A nanobody against a Serratia PapG domain protein

A surface that mixes nonpolar side chains with charges of both signs poses a double problem: a binder must cover the greasy parts while leaving each polar group a partner or access to water. Such a site, built from strands and loops, lies on the PapG chaperone-binding domain-containing protein of Serratia. Nothing here has been measured: structures and outcomes alike are a model's predictions.

Target sequence: MPGGAQCVAPEVSQNICDIRKRLIELNHGRLRAEEINGNAATAQLTVVCTMPFTVPVMSADRSGDLYFNGGKQFRSELKINGVDIGTGLVVKTNSAGTPLTLTSTLAGYDGSVGEFQGSKIIIVSLP

Starting nanobody: DVQLQASGGGSVQAGGSLRLSCVASQNILDPVSMGWYRQVPGSQRERVALIFLDKINYAGSVEGRFTISRDNAKNSIYLQMNNLKPEDSAVYYCRAGSDNEYWGQGTQVTVSS

Co-folded model of the target and the binder:
């Protein structure tokens, strides 16, 4: 270890982890109806911890789906590194951070016209 | 190579105040965390005050009495310690985390009753 720290082991209760950015935007742009289903947008999600640690990352509501227009059909299916965010994945990281790929894939288009948007909370769950 | 230099420790009576300083030898770009830990002989190093992703986190035992601050122009962080208690006696270490982890050499704080 650099500096004066000798034989200091990280302690779980003293480690702090989070997602580096508070807001991550996924933009699908302007789409024709026939372009909607299967359309994907990506963004980087970086997980950091004050010390080396392994943490689960998942949606706060434990769902990978973000429904539009108040319905139960037209949605974004959200994944991190190909894993549904409702299920989540375990990430090994540190203060340098570990970048992950957040993907929004549109599905279940319901024929609606106009803008659609939504938000979902992703958390780092400490043991 | 970045080095952290901690200073400002010393001996005070209970109820007194001290201000710790930690100066980095060069700017640490985009730090994830910066702050202070302390260690009593025979114990693990414990978090005291930390700036993590621009949010301040205090140990419960020091909240309301200690204040962490940062001066980016001087590559420095500070710990203002008020209403000191004998249980605050320890070696205080500054730490910075980014792409790499940096620790200072420590500065002794001794609070007598």
């Amino acid at each position: 270890m650099p500096g004066g720290a000798q034989c200091v082991a990280p302690e779980v209760s003293q480690n702090i982890c989070d997602i580096r950015k508070r807001l991550i935007e996924l933009n699908h742009g302007r789409l024709r109806a026939e372009e909607i289903n299967g359309n994907a947008a990506t963004a980087q999600l970086t997980v950091v911890c004050t010390m080396p640690f392994t943490v689960p990352v998942m949606s706060a509501d434990r769902s990978g789906d973000l429904y539009f227009n108040g319905g139960k059909q037209f949605r974004s299916e959200l994944k991190i590194n190909g894993v549904d965010i409702g299920t989540g994945l375990v990430v090994k990281t540190n203060s340098a951070g570990t970048p992950l790929t957040l993907t929004s894939t549109l599905a279940g288009y319901d024929g609606s016209v106009g803008e659609f948007q939504g938000s979902k909370i992703i958390i780092v769950s400490l043991p | 190579d970045v080095q952290l230099q901690a200073s400002g420790g010393g001996s005070v009576q209970a109820g007194g105040s001290l201000r710790l300083s930690c100066v980095a030898s060069q700017n640490i770009l985009d730090p994830v965390s910066m702050g202070w830990y302390r260690q009593v002989p025979g114990s693990q190093r414990e978090r005291v005050a930390l700036i993590f992703l621009d949010k301040i986190n205090y140990a419960g035992s020091v909240e309301g009495r200690f204040t962490i601050s940062r001066d980016n122009a001087k590559n420095s962080i500070y710990l203002q310690m008020n209403n000191l208690k004998p249980e605050d006696s320890a070696v205080y270490y500054c730490r910075a985390g980014s792409d790499n982890e940096y620790w200072g050499q420590g500065t002794q704080v001794t609070v007598s009753s």

Numbering runs sequentially along each chain, without an antibody scheme. At the outset, the binder's CDR2 lies across the target's strands around Ile16, Asp18 and Val48, CDR1 reaches target Arg20, and CDR3 meets loops bearing target Thr50 and Ser95. Each design is compared with the template, the best sequence so far.

The first design is L29P/K55R/S98G. Binder Leu29 has no lasting contact, Lys55 forms a salt bridge with target Asp18 near the like-charged Arg22, and Ser98 hydrogen-bonds through its backbone to target Ser95 and Ala96. The design ranks higher and becomes the template. Pro29 makes no steady contact, Gly98 retains the backbone bonds, and Arg55 keeps the bridge without the close approach to Arg22. Eased repulsion or altered loop shape might help, but the edits cannot be separated.

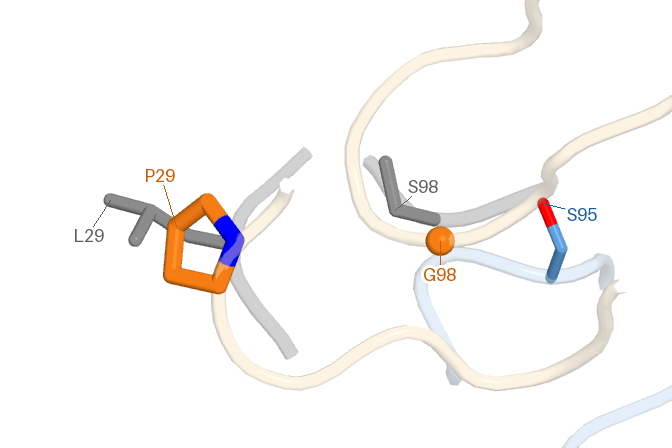
S98G and L29P with target Ser95; in the close-ups, old side chains are gray, new ones orange and target residues blue. In every panel, a dashed line is a polar contact in that particular model; only those that persist from model to model count as bonds in the text.

F52V/N57Y alters CDR2, where Phe52 spreads over target Ile16, Cys17, Asp18, Val48 and Thr50, and Asn57 rests against Ile16. The modelled interface deteriorates sharply, leaving no reliable pose. Valine probably cannot cover the ring's footprint, though tyrosine may also crowd Ile16.

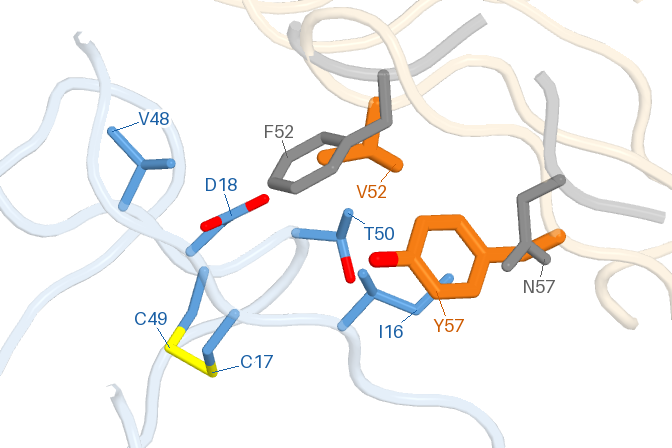
F52V and N57Y with target Ile16 to Asp18 and Val48 to Thr50.

In L50F/R95L, binder Leu50 gives up its place against target Thr50. Binder Arg95 hydrogen-bonds to that threonine's backbone and leans on target Met51. This design ranks far lower and cannot be placed with confidence. A leucine side chain cannot donate the hydrogen bond, and phenylalanine may be too bulky.

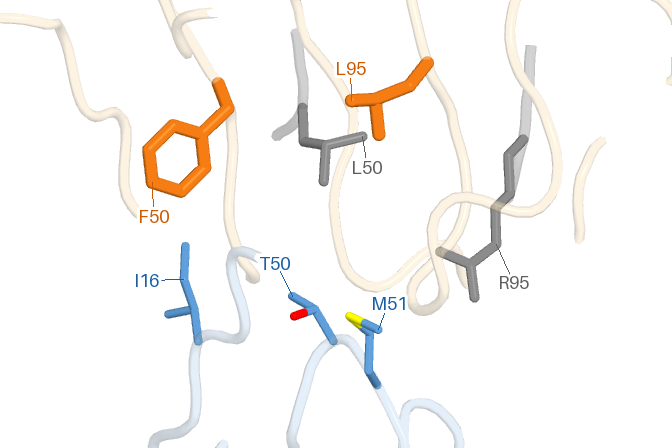
L50F and R95L with target Ile16, Thr50 and Met51.

S33T/R95K enlarges Ser33, which only grazes target Thr50, and exchanges the neighbouring Arg95 for another cation. It ranks much lower, with no dependable pose. Lysine lacks arginine's reach and flat array of hydrogen-bond donors, which may matter, although Thr33 could share the blame.

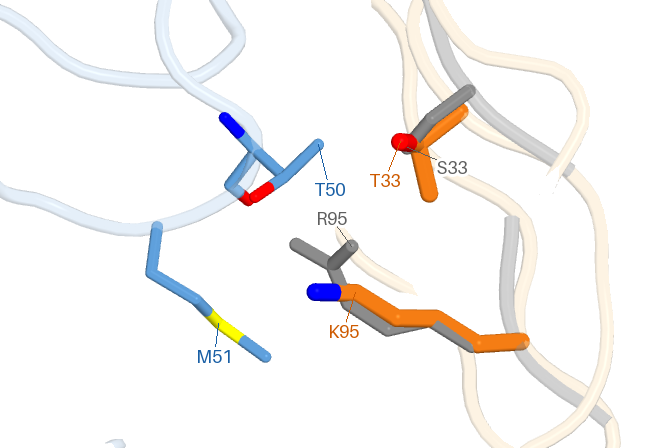
R95K and S33T overlaid on the template's pose, with target Thr50 and Met51.

N57Q/R95D lengthens the amide beside target Ile16 and reverses the charge at target Thr50 and Met51. The modelled interface deteriorates greatly and the placement becomes uncertain. Aspartate, short and unable to donate to a backbone carbonyl, is the likelier cause.

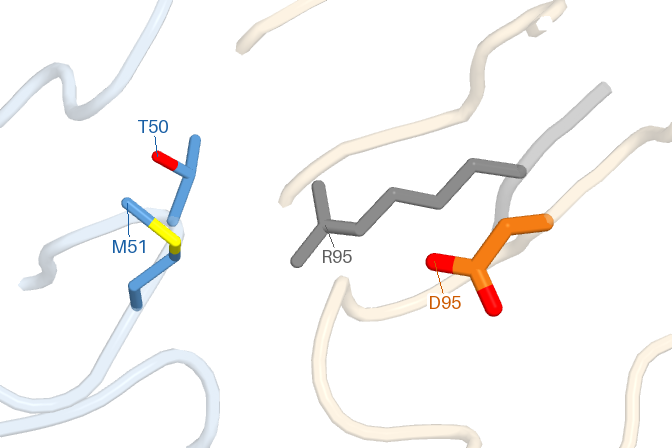
R95D with target Thr50 and Met51.

F52Y/L53I/G98L changes the ring over the strands, the leucine lying against target Asp18, Arg20 and Val48, and the glycine bonded to target Ser95 and Ala96. The design ranks far lower, without a credible pose. An added hydroxyl, a shifted branch or a bulkier loop could each spoil a close fit.

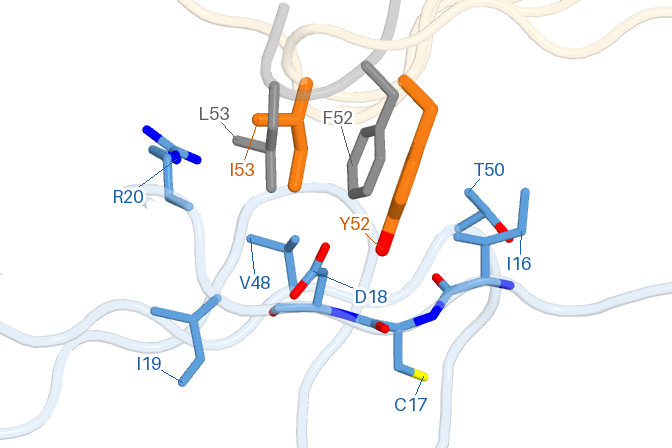
F52Y and L53I with target Ile16 to Arg20, Val48 and Thr50.

R95K/G98S pairs lysine in place of the arginine at target Thr50 with the original serine at the Ser95 loop. The modelled interface deteriorates severely, and no clear pose emerges. Since the starting design accommodates Ser98, suspicion falls mainly on Lys95: positive charge alone seems insufficient.

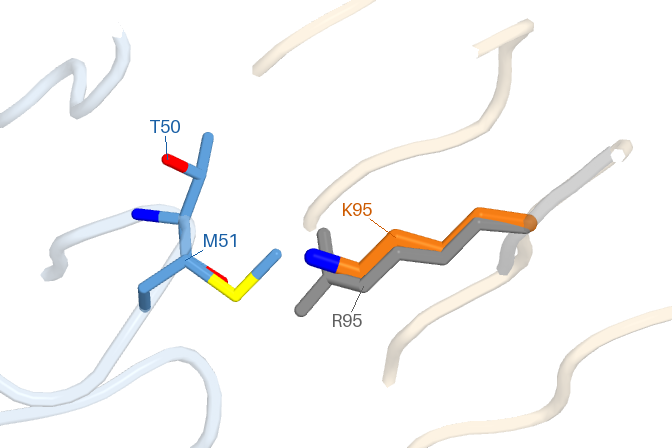
R95K overlaid on the template's pose, with target Thr50 and Met51.

R55L/N57S/D99N replaces the salt-bridge partner of target Asp18, shortens the residue on target Ile16, and neutralises Asp99, which brushes target Ala96. It ranks much lower and finds no settled position. Losing the salt bridge is a plausible cause, though not an isolated one.

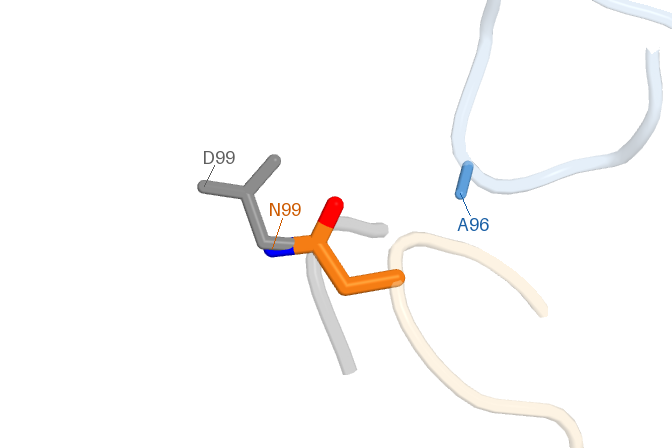
D99N with target Ala96.

V32K/N57V puts a charge in place of the valine touching target Val48, and a nonpolar group in place of the asparagine on target Ile16. The modelled interface improves, and this becomes the template. Lys32 lies along target Arg20, Val48 and Ala96 and hydrogen-bonds to the Ala96 backbone, perhaps offsetting its nearness to Arg20's positive charge. Val57 offers Ile16 a hydrocarbon partner. Framework residues Tyr37, Gln44 and Arg45 gain contacts with target Val12, Ser13 and Pro10 respectively, while binder Asp30 loses its backbone bond to Arg20 and Phe52 leaves Asp18.

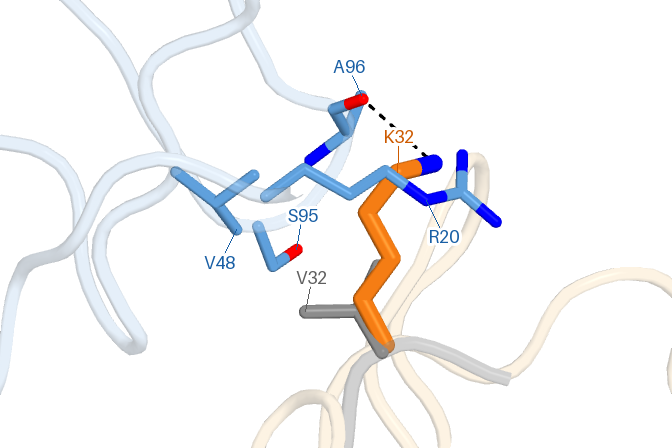
V32K with target Arg20, Val48, Ser95 and Ala96.

S33D/L53N introduces a charge at the serine skimming target Thr50, and an amide at the leucine covering target Asp18, Arg20 and Val48. The design ranks far lower. Asp33 touches target Ser95, and Asn53 hydrogen-bonds to Asp18 and the Ile19 backbone while still meeting Arg20 and Val48. Despite further gains elsewhere, binder Asp30 loses its salt bridge to Arg20, and Lys32 loses its Val48 contact and Ala96 bond. The new bonds apparently do not repay these losses.

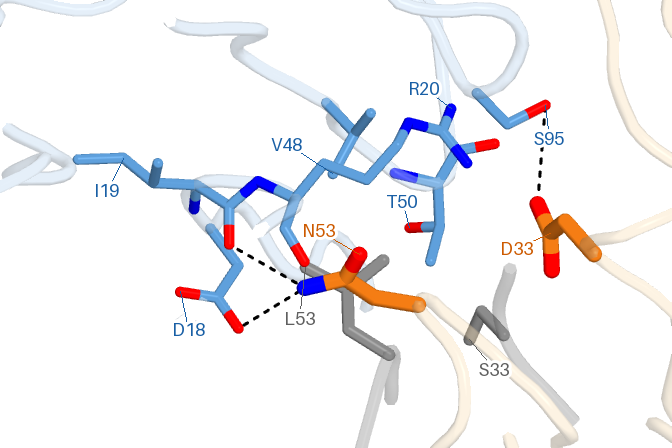
L53N and S33D with target Asp18 to Arg20, Val48, Thr50 and Ser95.

R55K/G97A restores lysine opposite target Asp18 and adds a methyl to Gly97, which is in faint contact with target Ser95. This design ranks higher and takes over as template. Lys55 holds the salt bridge, again near Arg22, so that repulsion seems tolerable, and Ala97 remains marginal. Binder Phe52 gains target Cys49, while Arg45 and Trp103 release target Pro10. The contacts do not clearly explain the gain; alanine may steady the loop.

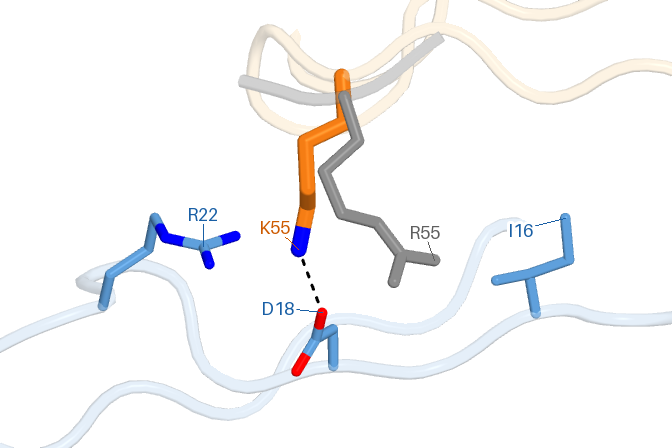
R55K with target Ile16, Asp18 and Arg22.

F52W/R95L enlarges the ring now covering target Ile16, Cys17 and Val48 to Thr50, and removes the arginine bonded to Thr50. The modelled interface deteriorates drastically, with no trustworthy pose. Because earlier designs lacking Arg95 fare similarly, this says little about tryptophan itself.

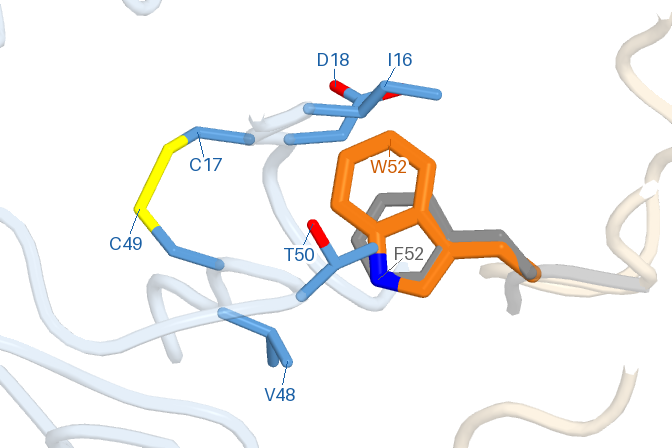
F52W overlaid on the template's pose, with target Ile16 to Asp18 and Val48 to Thr50.

F52L/E101R makes that same ring aliphatic and reverses the charge of Glu101, which has no persistent target contact. It ranks far lower and cannot be reliably positioned. Leucine may lack the breadth to span both strands, though the charge reversal could act indirectly.

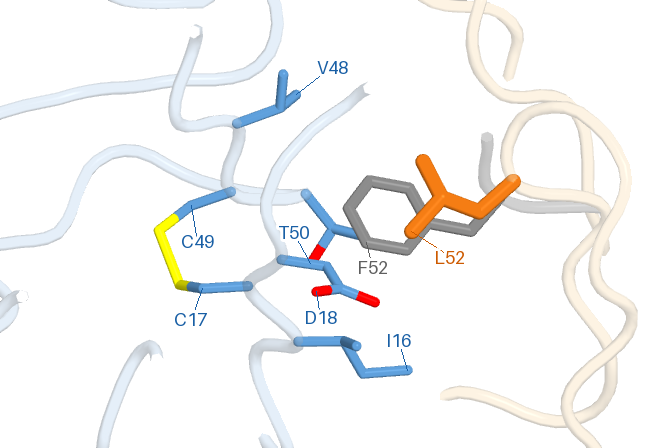
F52L overlaid on the template's pose, with target Ile16 to Asp18 and Val48 to Thr50.

S33K/F52L/V57A adds a long cation at the serine bordering target Thr50 and shrinks Phe52 and Val57, both in contact with target Ile16. The modelled interface deteriorates markedly, and the pose is unresolved. Thinner nonpolar cover is a likely reason, with crowding by Lys33 also possible.

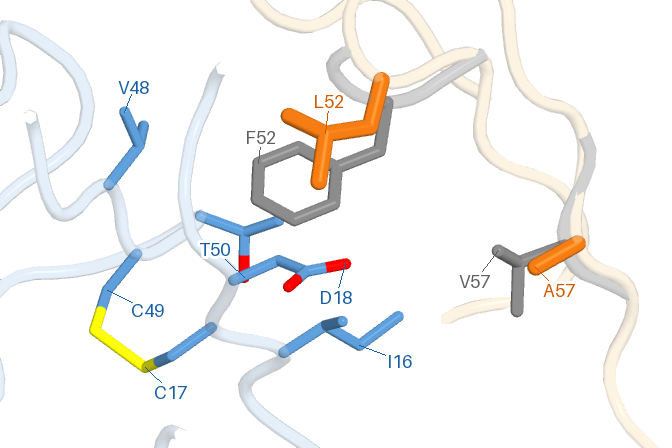
F52L and V57A overlaid on the template's pose, with target Ile16 to Asp18 and Val48 to Thr50.

K32Q/V57G neutralises the lysine lying along target Arg20, Val48 and Ala96, and strips away the side chain on target Ile16. The design ranks much lower. Gln32 hydrogen-bonds to Arg20 and keeps Val48 but abandons Ala96, while Gly57 has no stable contact. Relief of the repulsion apparently fails to compensate.

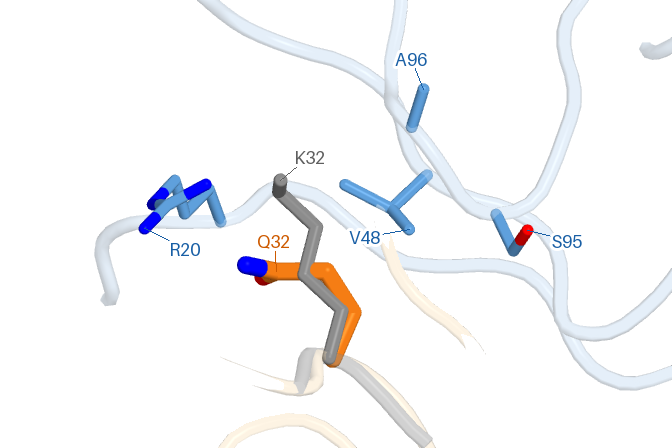
K32Q with target Arg20, Val48, Ser95 and Ala96.

S33T/F52N adds a methyl beside target Thr50 and replaces the ring over the strands with a small amide. It ranks far lower, and the nanobody adopts a different pose. Thr33 hydrogen-bonds to target Asn39, while Asn52 touches Asn39 and Ala40 and bonds to the latter's backbone. The ring probably helps specify the original site.

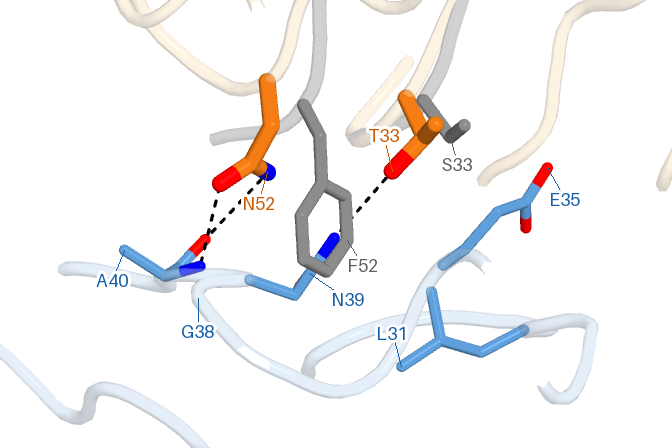
F52N and S33T, with the two binders superposed, beside target Leu31, Glu35 and Gly38 to Ala40.

K32V/A97L/G98S returns the residues at 32 and 98, both bonded to the target's Ala96 backbone, to their starting identities, and enlarges the alanine grazing target Ser95. The modelled interface deteriorates steeply, with no convincing pose. Leu97 may crowd the loop, compounding the loss of the lysine's bond.

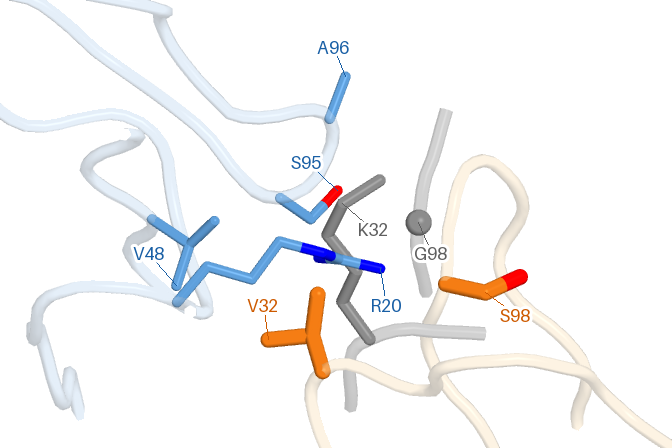
K32V and G98S with target Arg20, Val48, Ser95 and Ala96.

L53P/E101Q changes the leucine against target Asp18, Arg20 and Val48, and the glutamate that has no steady partner. The design ranks far lower and lacks a well-defined placement. Proline probably shortens the side chain's reach and distorts CDR2.

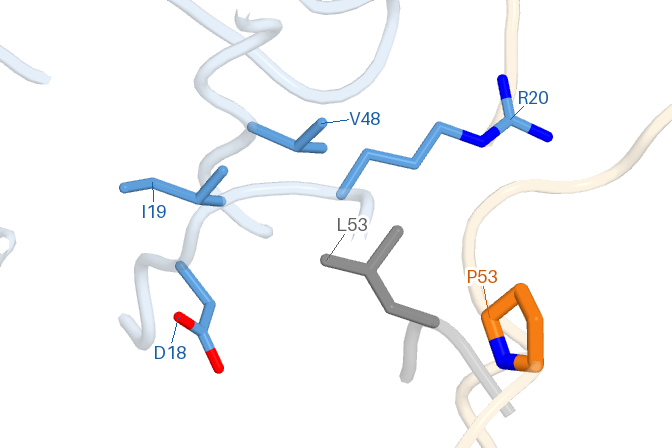
L53P overlaid on the template's pose, with target Asp18 to Arg20 and Val48.

The best design overall is the template produced by R55K/G97A. It differs from the start by L29P/V32K/N57V/G97A/S98G and ranks far higher, although its predicted interface is only moderately confident.

Final nanobody: DVQLQASGGGSVQAGGSLRLSCVASQNIPDPKSMGWYRQVPGSQRERVALIFLDKIVYAGSVEGRFTISRDNAKNSIYLQMNNLKPEDSAVYYCRAAGDNEYWGQGTQVTVSS

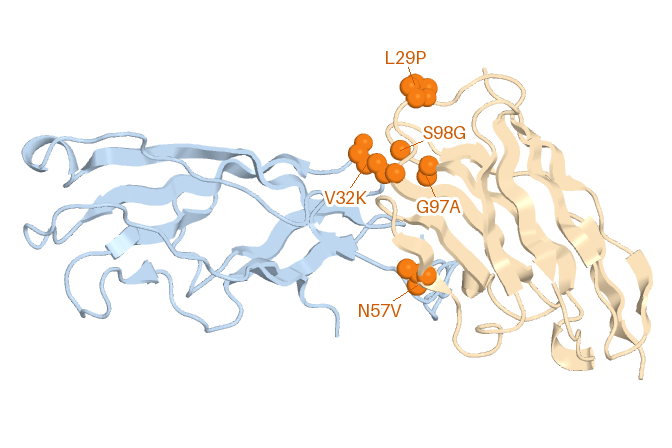
The final complex, with the target pale blue, the binder pale orange and side chains that differ from the start as orange spheres.

Against this target, the predictions favor a nonpolar centre in CDR2: Phe52 across the strands, Leu53 against target Val48 and Arg20, and Val57 on target Ile16. Around it, they favor binder Arg95 bonded to the target's Thr50 backbone, Asp30 opposite target Arg20, and lysine or arginine at 55 opposite target Asp18. Lys32 and the backbone of Gly98 hold the target's Ser95–Ala96 loop. The framework extends the interface, with Tyr37 and Trp103 on target Met51, Gln44 on Pro10 and Glu11, and Arg47 on Gln14 and Ile16.

The predictions argue against replacing binder Phe52, Leu53 or Arg95, even conservatively, against charge or bulk at 33, and against large side chains at 97 and 98. Because every design combines edits, these preferences are inferences, best supported at 52 and 95.